# Reading a minibinder's interface with ribosomal protein uL10

A phenylalanine sits among leucines and an isoleucine on a helix of our target, large ribosomal subunit protein uL10 from a Dadabacteria bacterium. What should a binder offer such a surface?

The target: MLSKAEKQKIIDDLASRFHSGPSVFIVEYQGLKVKEIDVLRKKLRQTNTEFRVVKNTLLEKASLGTDVEKMKDLFSGPTAVAICDGESSAAAKVFIDYGEDFPEIKIRGGIFEGEVVDVSRIERIAKLPSRQELLSEFIGLLSAPMGNLVGVLEQARSNIVGVLEGLKEKKTE

The starting minibinder: MSLEEFIEQIEKLDRLLQRLKKKEKVTMFDIIELRENSIELMEMLQEAMAMPNPPTKEIKEAKKVLAEVKGFVIELKNQ

Here is the predicted structure of the unmutated complex.
Amino acid sequence: MLSKAEKQKIIDDLASRFHSGPSVFIVEYQGLKVKEIDVLRKKLRQTNTEFRVVKNTLLEKASLGTDVEKMKDLFSGPTAVAICDGESSAAAKVFIDYGEDFPEIKIRGGIFEGEVVDVSRIERIAKLPSRQELLSEFIGLLSAPMGNLVGVLEQARSNIVGVLEGLKEKKTE
Amino acid sequence: MSLEEFIEQIEKLDRLLQRLKKKEKVTMFDIIELRENSIELMEMLQEAMAMPNPPTKEIKEAKKVLAEVKGFVIELKNQ
């Protein structure tokens, strides 16, 4: 049982992390063995991502005043939070790939660049290049001589179109 | 492609660009949207330039908007 002081340390640490503006995933993990969680944690660490199991009351308190607060409706049942200070697409890919082997891992949603995103958008984010790679490719596209555009534009469309279609298909039910 | 569709895409990309310039933080989703609309205009521009009687004014406007997009994207990369 955690003391009031220990609970406050957890709240303060999480709040500090959330205020820095990271990408955050809210994840279900129930049913995984300790070894399986440890493997996932190691994989996420390679993407500069910390995976933490957190009581919902502490998570809610830590999220106040941050973008993570927007996801408070997702803080139900046994909850883990993943906090990514690195490439969010790489972290998303770890979860998607690991979930193929361990379906007990389920993403409830996330914060990506200040916006709340659902599972389908996270799955598409996992396929994206890094921000710097995307910007560099885009600059190259806009710099190409007009005579070379047909092949360049066709390749550029096929690489990204699926991502935009997923974003556009966010349904109002 | 009709001239009306070409003009509409020029205006659409310009409005999108001006909206993104006003945002405090431009997201990955915003960059992808800008890219897709830029690609569509670039395709229309290529078609317009290949016409027997090219719409010179609209071609110039399209090139201007695309150059502004490029400048904006370079600024984003340097942040």
């Amino acid at each position: 049982m955690l003391s009031k002081a220990e609970k406050q340390k957890i709240i303060d640490d999480l709040a500090s992390r959330f205020h820095s503006g990271p990408s955050v995933f809210i994840v279900e993990y129930q049913g995984l063995k300790v070894k399986e969680i440890d493997v996932l944690r190691k994989k996420l660490r390679q993407t500069n991502t910390e995976f933490r199991v957190v009581k919902n009351t502490l998570l809610e308190k830590a999220s106040l005043g941050t973008d993570v607060e927007k996801m408070k409706d997702l803080f139900s049942g046994p909850t883990a939070v993943a906090i990514c200070d690195g490439e969010s697409s790489a972290a998303a890919k770890v979860f998607i790939d690991y979930g193929e082997d361990f379906p007990e891992i389920k993403i409830r949603g996330g914060i990506f660049e200040g916006e709340v995103v659902d599972v389908s958008r996270i799955e598409r984010i996992a396929k994206l290049p890094s921000r710097q790679e995307l910007l560099s490719e885009f600059i190259g596209l806009l710099s190409a001589p007009m005579g070379n555009l047909v092949g360049v534009l066709e390749q550029a469309r096929s690489n990204i179109v699926g991502v935009l279609e997923g974003l556009k298909e966010k349904k109002t039910e | 492609m009709s001239l009306e569709e070409f003009i509409e895409q020029i205006e659409k990309l310009d409005r999108l660009l001006q909206r993104l310039k006003k945002k405090e933080k431009v997201t990955m989703f915003d960059i992808i949207e800008l890219r897709e609309n830029s690609i569509e205009l670039m395709e229309m521009l290529q078609e317009a330039m290949a016409m027997p009687n090219p719409p010179t004014k609209e071609i110039k406007e399209a090139k201007k908007v695309l150059a502004e997009v490029k400048g904006f994207v370079i600024e984003l990369k340097n942040q």

That phenylalanine is F138, and the binder's second and third helices meet around it. The binder has 79 residues, so every higher number here belongs to the target. All structures and changes in binding are predicted, not measured. Each trial mutates the best design so far, the parent sequence.

## Along the two contacting helices

Does I31→Y/R35→L/E36→A/E43→R improve binding? No, a regression is predicted. In helix 2, Y31 gains a hydrogen bond to R131 but leaves L134, and L35 gives up the salt bridge to E137. R43 pairs with E154 yet lies near R157, formerly its position's salt-bridge partner, so repulsion may contribute.

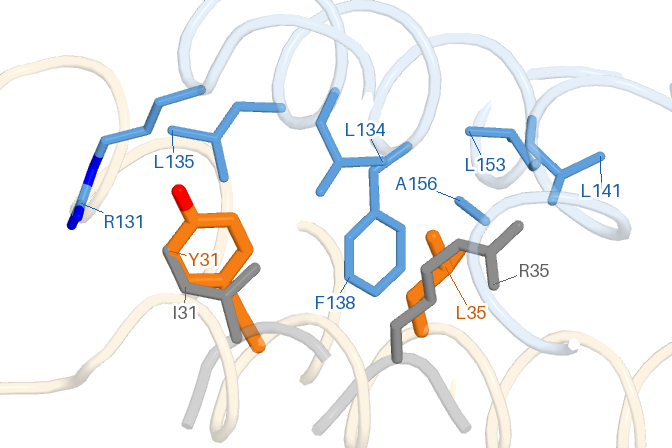
R35→L and I31→Y near R131, L134 and F138, with old side chains gray, new ones orange and target residues blue. In every panel, a dashed line is a polar contact in that particular model; the text follows the consensus of the predictions, so the two can differ.

Is A48→M/K77→H a weaker or stronger partner? Apparently neither, as modelled, so the parent sequence stays. Position 48 has no steady target contact either way. H77, in helix 3, keeps the lysine's contacts and adds a hydrogen bond to Q132, without evident benefit.

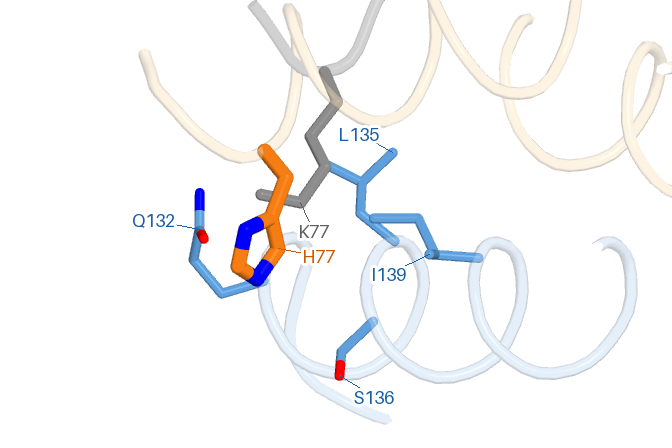
K77→H beside Q132, L135, S136 and I139.

Is L34→K/S38→P/M42→G/Q46→H a stronger binder than the parent sequence? No, it is predicted to be far weaker, and it cannot be placed reliably on the target. L34 and S38 originally lie against F138, and M42 among leucines. Lysine probably suits that greasy patch poorly, while proline and glycine may destabilize helix 2.

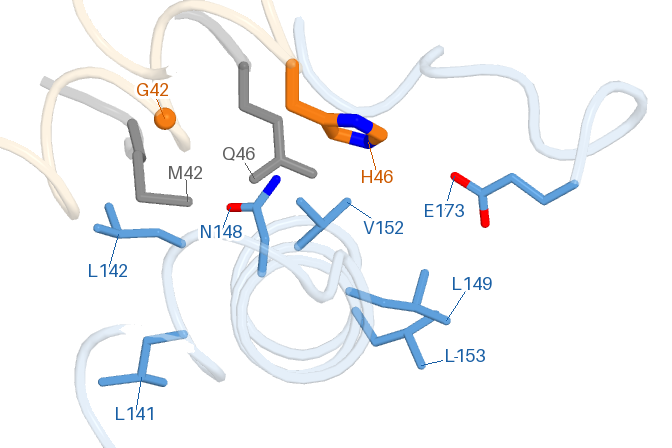
M42→G and Q46→H with L141, L142, L149 and L153.

Now I31→K/Q46→R/L66→M/I74→T: good idea or bad? Bad, as predicted binding drops. K31 loses L134 and brings a positive charge near R131, whose hydrogen bond with the V26 backbone disappears. T74 only grazes I139. Both positions may miss their hydrocarbon side chains.

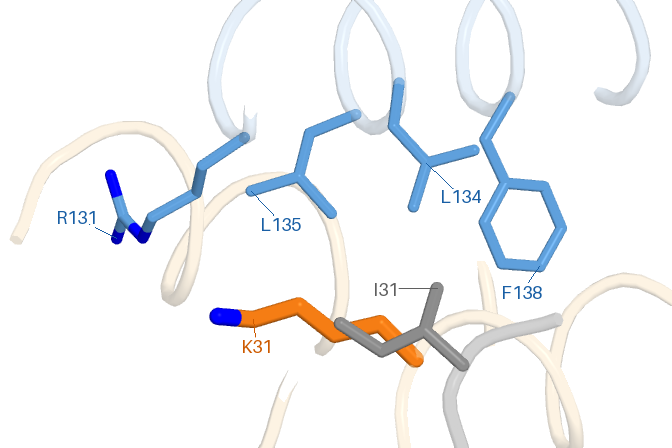
I31→K among R131, L134, L135 and F138.

## The start of helix 2 and the face of helix 3

Does F29→H/V69→A improve on the parent sequence? Yes, an improvement is predicted, and both mutations carry forward. Position 29 trades hydrophobic contacts with V117, I125 and L167 for a backbone hydrogen bond to E113. A69 lets go of F138, while E36 and E40 gain salt bridges to R157. The polar gains may outweigh the lost packing, but we cannot credit either mutation alone.

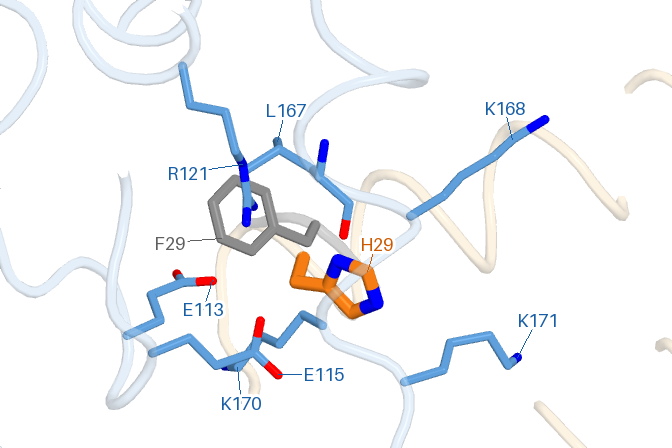
F29→H with target residues including E113 and L167.

Does M28→W/I32→T make a weaker or stronger partner? Much weaker, the prediction says. W28 keeps the backbone bond to E113 and reaches L128 and P129, but leaves R131. T32 loses the isoleucine's contacts with I160 and L164. Extra bulk at one position and polarity at the other may spoil the fit.

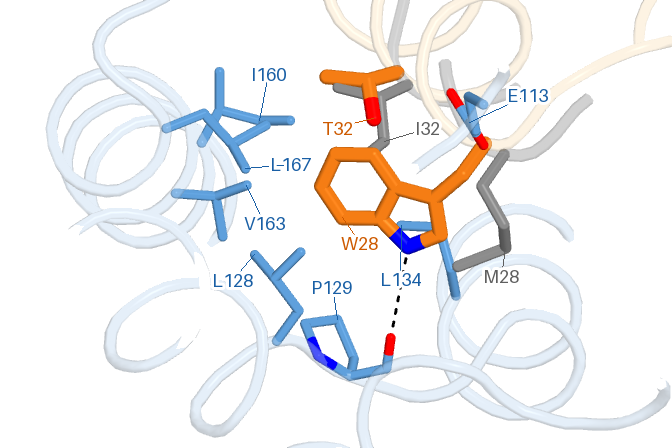
M28→W and I32→T near E113, P129, L134 and I160.

Does M28→K/H29→F/E43→I/I74→L bind more strongly than the parent sequence? No, computed binding is weaker. K28 turns from R131 and L134 toward polar partners, including a salt bridge with E87. Positions 28 and 29 both lose their backbone bonds to E113, and I43 cannot pair with R157. The new bonds apparently do not repay those losses.

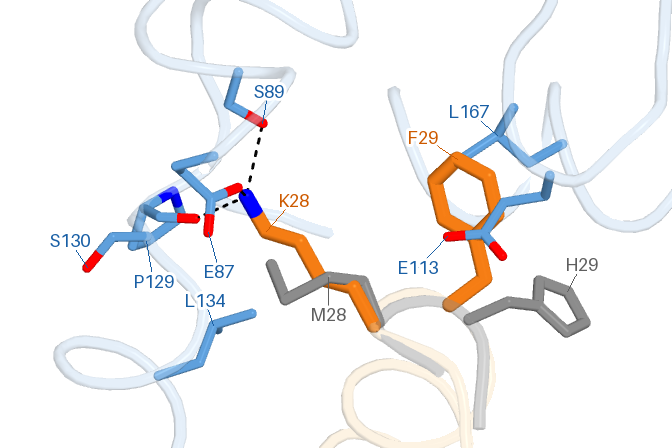
M28→K and H29→F with E87, S89, E113 and L167.

What about T27→Y/Q46→M/I74→V/K77→H, good idea or bad? Good: predicted affinity rises, and this becomes the parent sequence. Y27, in the loop before helix 2, still rests on E113, and V74 on I139. H77 hydrogen-bonds to Q132, M46 leaves M146, and elsewhere M28 settles against E113 and I31 against F138. That closer seating may explain the gain, though no single mutation is isolated, and K77→H has already appeared in a neutral pair.

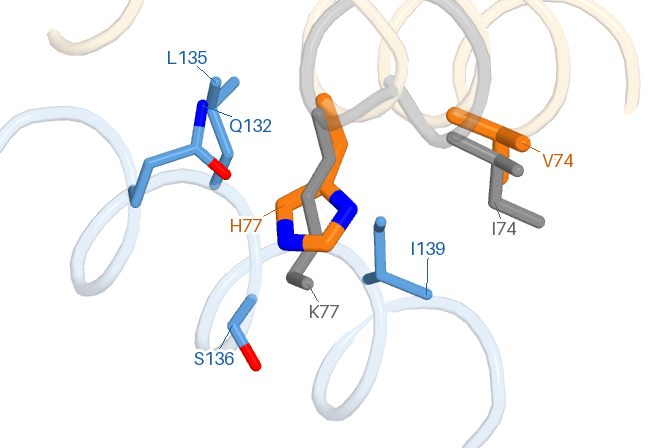
K77→H and I74→V beside Q132, L135, S136 and I139.

## Around the central patch and beyond it

Is V26→I/I39→T/L66→Y/K70→V an improvement? No, a large regression is predicted. Y66 reaches L142, but the binder shifts, T39 and M42 both lose L141, and V70 cannot make the lysine's hydrogen bond to S143. The hold on this end of the target helix seems to loosen.

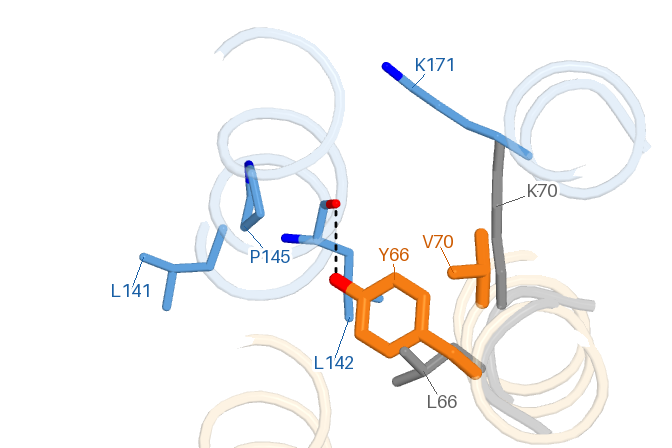
K70→V and L66→Y near L141 and L142, with the old binder laid onto the new pose.

Is M28→A/R35→M a weaker or stronger partner? Far weaker, by prediction. A28 retains the backbone bond to E113 but loses its side-chain contacts with E113, R131 and L134. M35 actually touches more of the target than arginine does, adding E137, L141 and I160. The gap at 28 or the missing charge at 35 could be responsible.

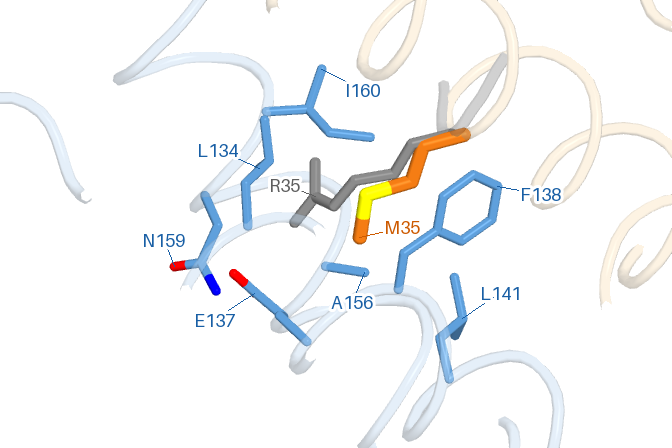
R35→M among E137, F138, L141 and I160.

Is R19→F/K23→A stronger than the parent sequence? No, it is expected to be far weaker, and no dependable binding arrangement emerges. Neither R19 in helix 1 nor K23 in the following loop steadily touches the target, so the contacts do not explain this result.

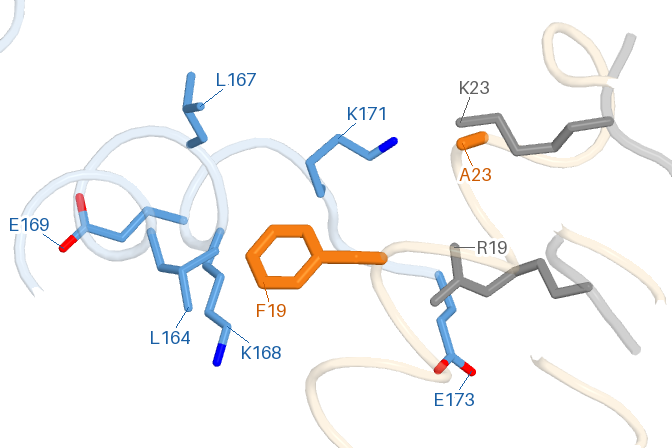
R19→F and K23→A laid onto the earlier design's pose, with L167, K168 and E169.

Take E40→A/M42→N/E43→V/K70→E: good or bad for binding? Bad; modelled binding falls. Positions 40 and 43 have no steady contacts before or after. N42 only brushes L141, E70 stays beside S143 without the hydrogen bond, and the binder shifts. A short polar amide is probably a poor replacement for methionine against leucine.

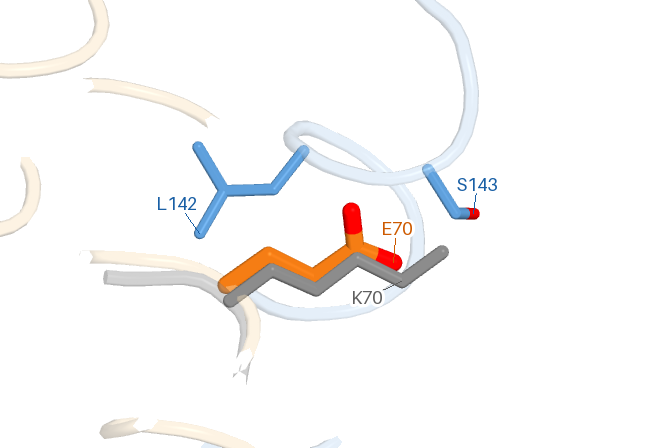
K70→E beside L142 and S143.

Does E33→A/V73→M improve binding? No, the computed regression is large. Position 33 remains without a steady partner, and M73 meets the same L135, F138 and I139 as valine, but I31 loses F138. The longer side chain may wedge the helices off the target, although these small contact changes hardly account for the drop.

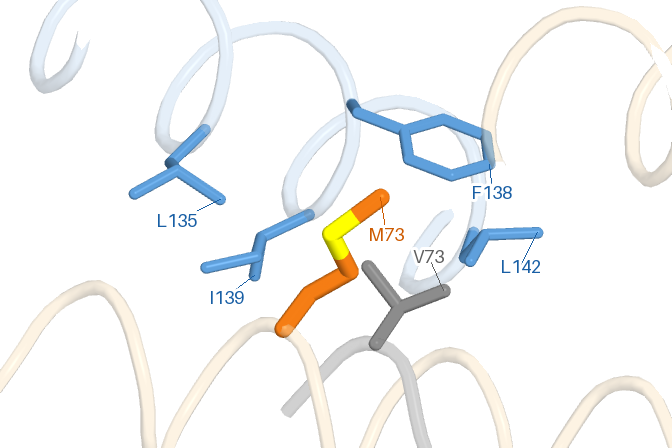
V73→M against L135, F138, I139 and L142.

## Helix 2 between the target's loops and helix

Is M28→E/L66→F a weaker or stronger partner? Much weaker, as modelled. E28 loses the methionine's contacts and sits near the like charge of E87, while the backbone bonds from 28 and 29 to E113 disappear. F66, like leucine, only skims L142, so position 28 is the likelier cause.

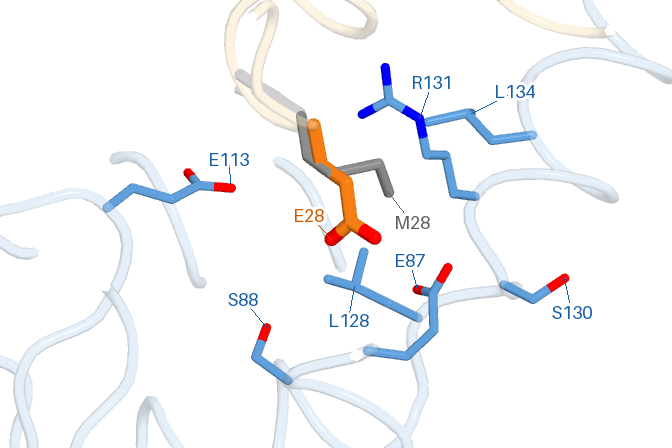
M28→E near E87, E113, R131 and L134.

Does R35→T/L66→I outdo the parent sequence? No, predicted binding is far weaker. The binder shifts: T35 meets L142 instead of F138, I66 has no steady contact, and I31 loses R131 and L134. Both new side chains branch near the backbone, which helices tend to dislike, and threonine may also lack the necessary reach.

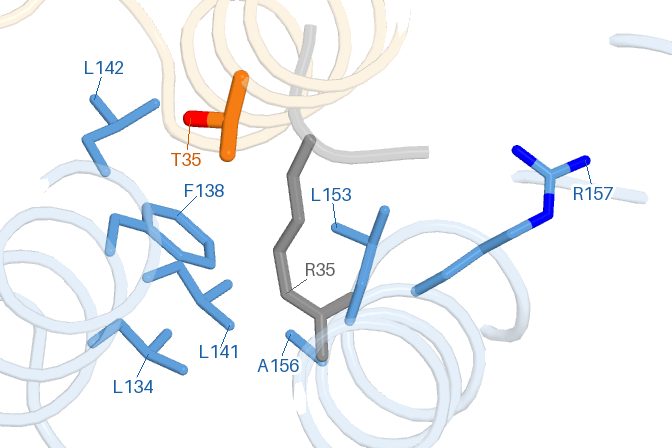
R35→T with L134, F138, L141 and L142.

And M28→R/E43→R, good idea or bad? Bad; predicted binding drops sharply. R28 bonds to E87 and S89 and keeps L134 and the backbone bond to E113, but loses R131. Position 43 has no steady contact either way. As with lysine, a salt bridge to E87 seems no substitute for methionine's fit.

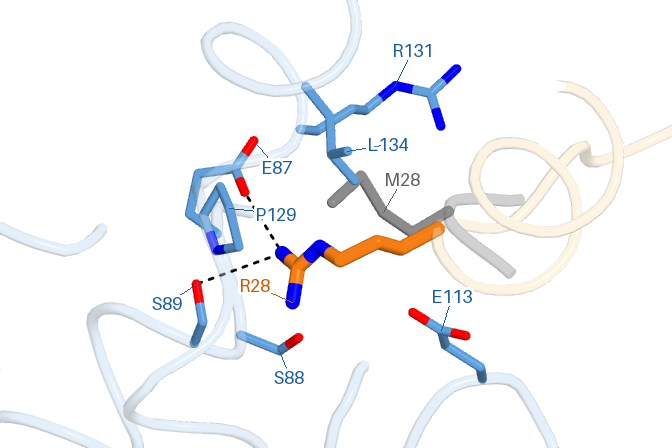
M28→R with E87, S89, E113, R131 and L134.

## What the site asks of a binder

The best design carries T27→Y/F29→H/Q46→M/V69→A/I74→V/K77→H and is predicted to bind far better than the start.

Its sequence: MSLEEFIEQIEKLDRLLQRLKKKEKVYMHDIIELRENSIELMEMLMEAMAMPNPPTKEIKEAKKVLAEAKGFVVELHNQ

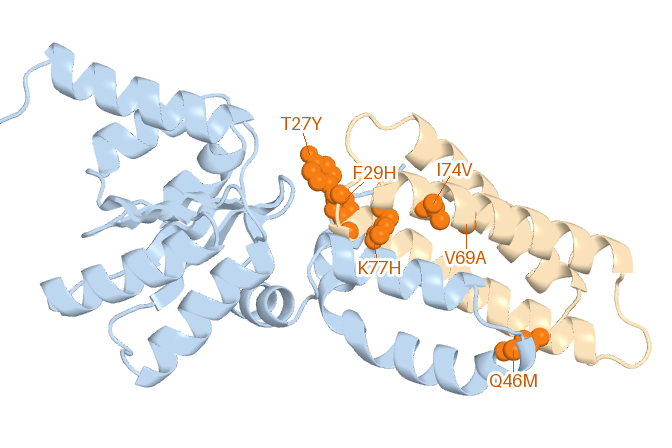
The final complex, with the target pale blue, the binder pale orange and side chains changed from the start as orange spheres.

So what do the predictions favor? At the center, they favor a largely hydrophobic face: I31, L34, S38 and V73 around F138, I39 and M42 against L141, V74 against I139, and L76 against L135. Hydrogen bonds secure the edges, from the backbone of V26 to R131, from M28 and H29 to E113, from K70 to S143, and from H77 to Q132.

They also favor keeping flexible, uncharged methionine at 28 and long, positive arginine at 35. Every variant replacing either fares worse, though always alongside other mutations. By the same evidence, avoid charges at 28 or 31, short polar residues against the target's leucines, extra length at 73, and helix breakers in helix 2. Do not assume that positions away from the interface are free to change, or that an added contact means better predicted binding.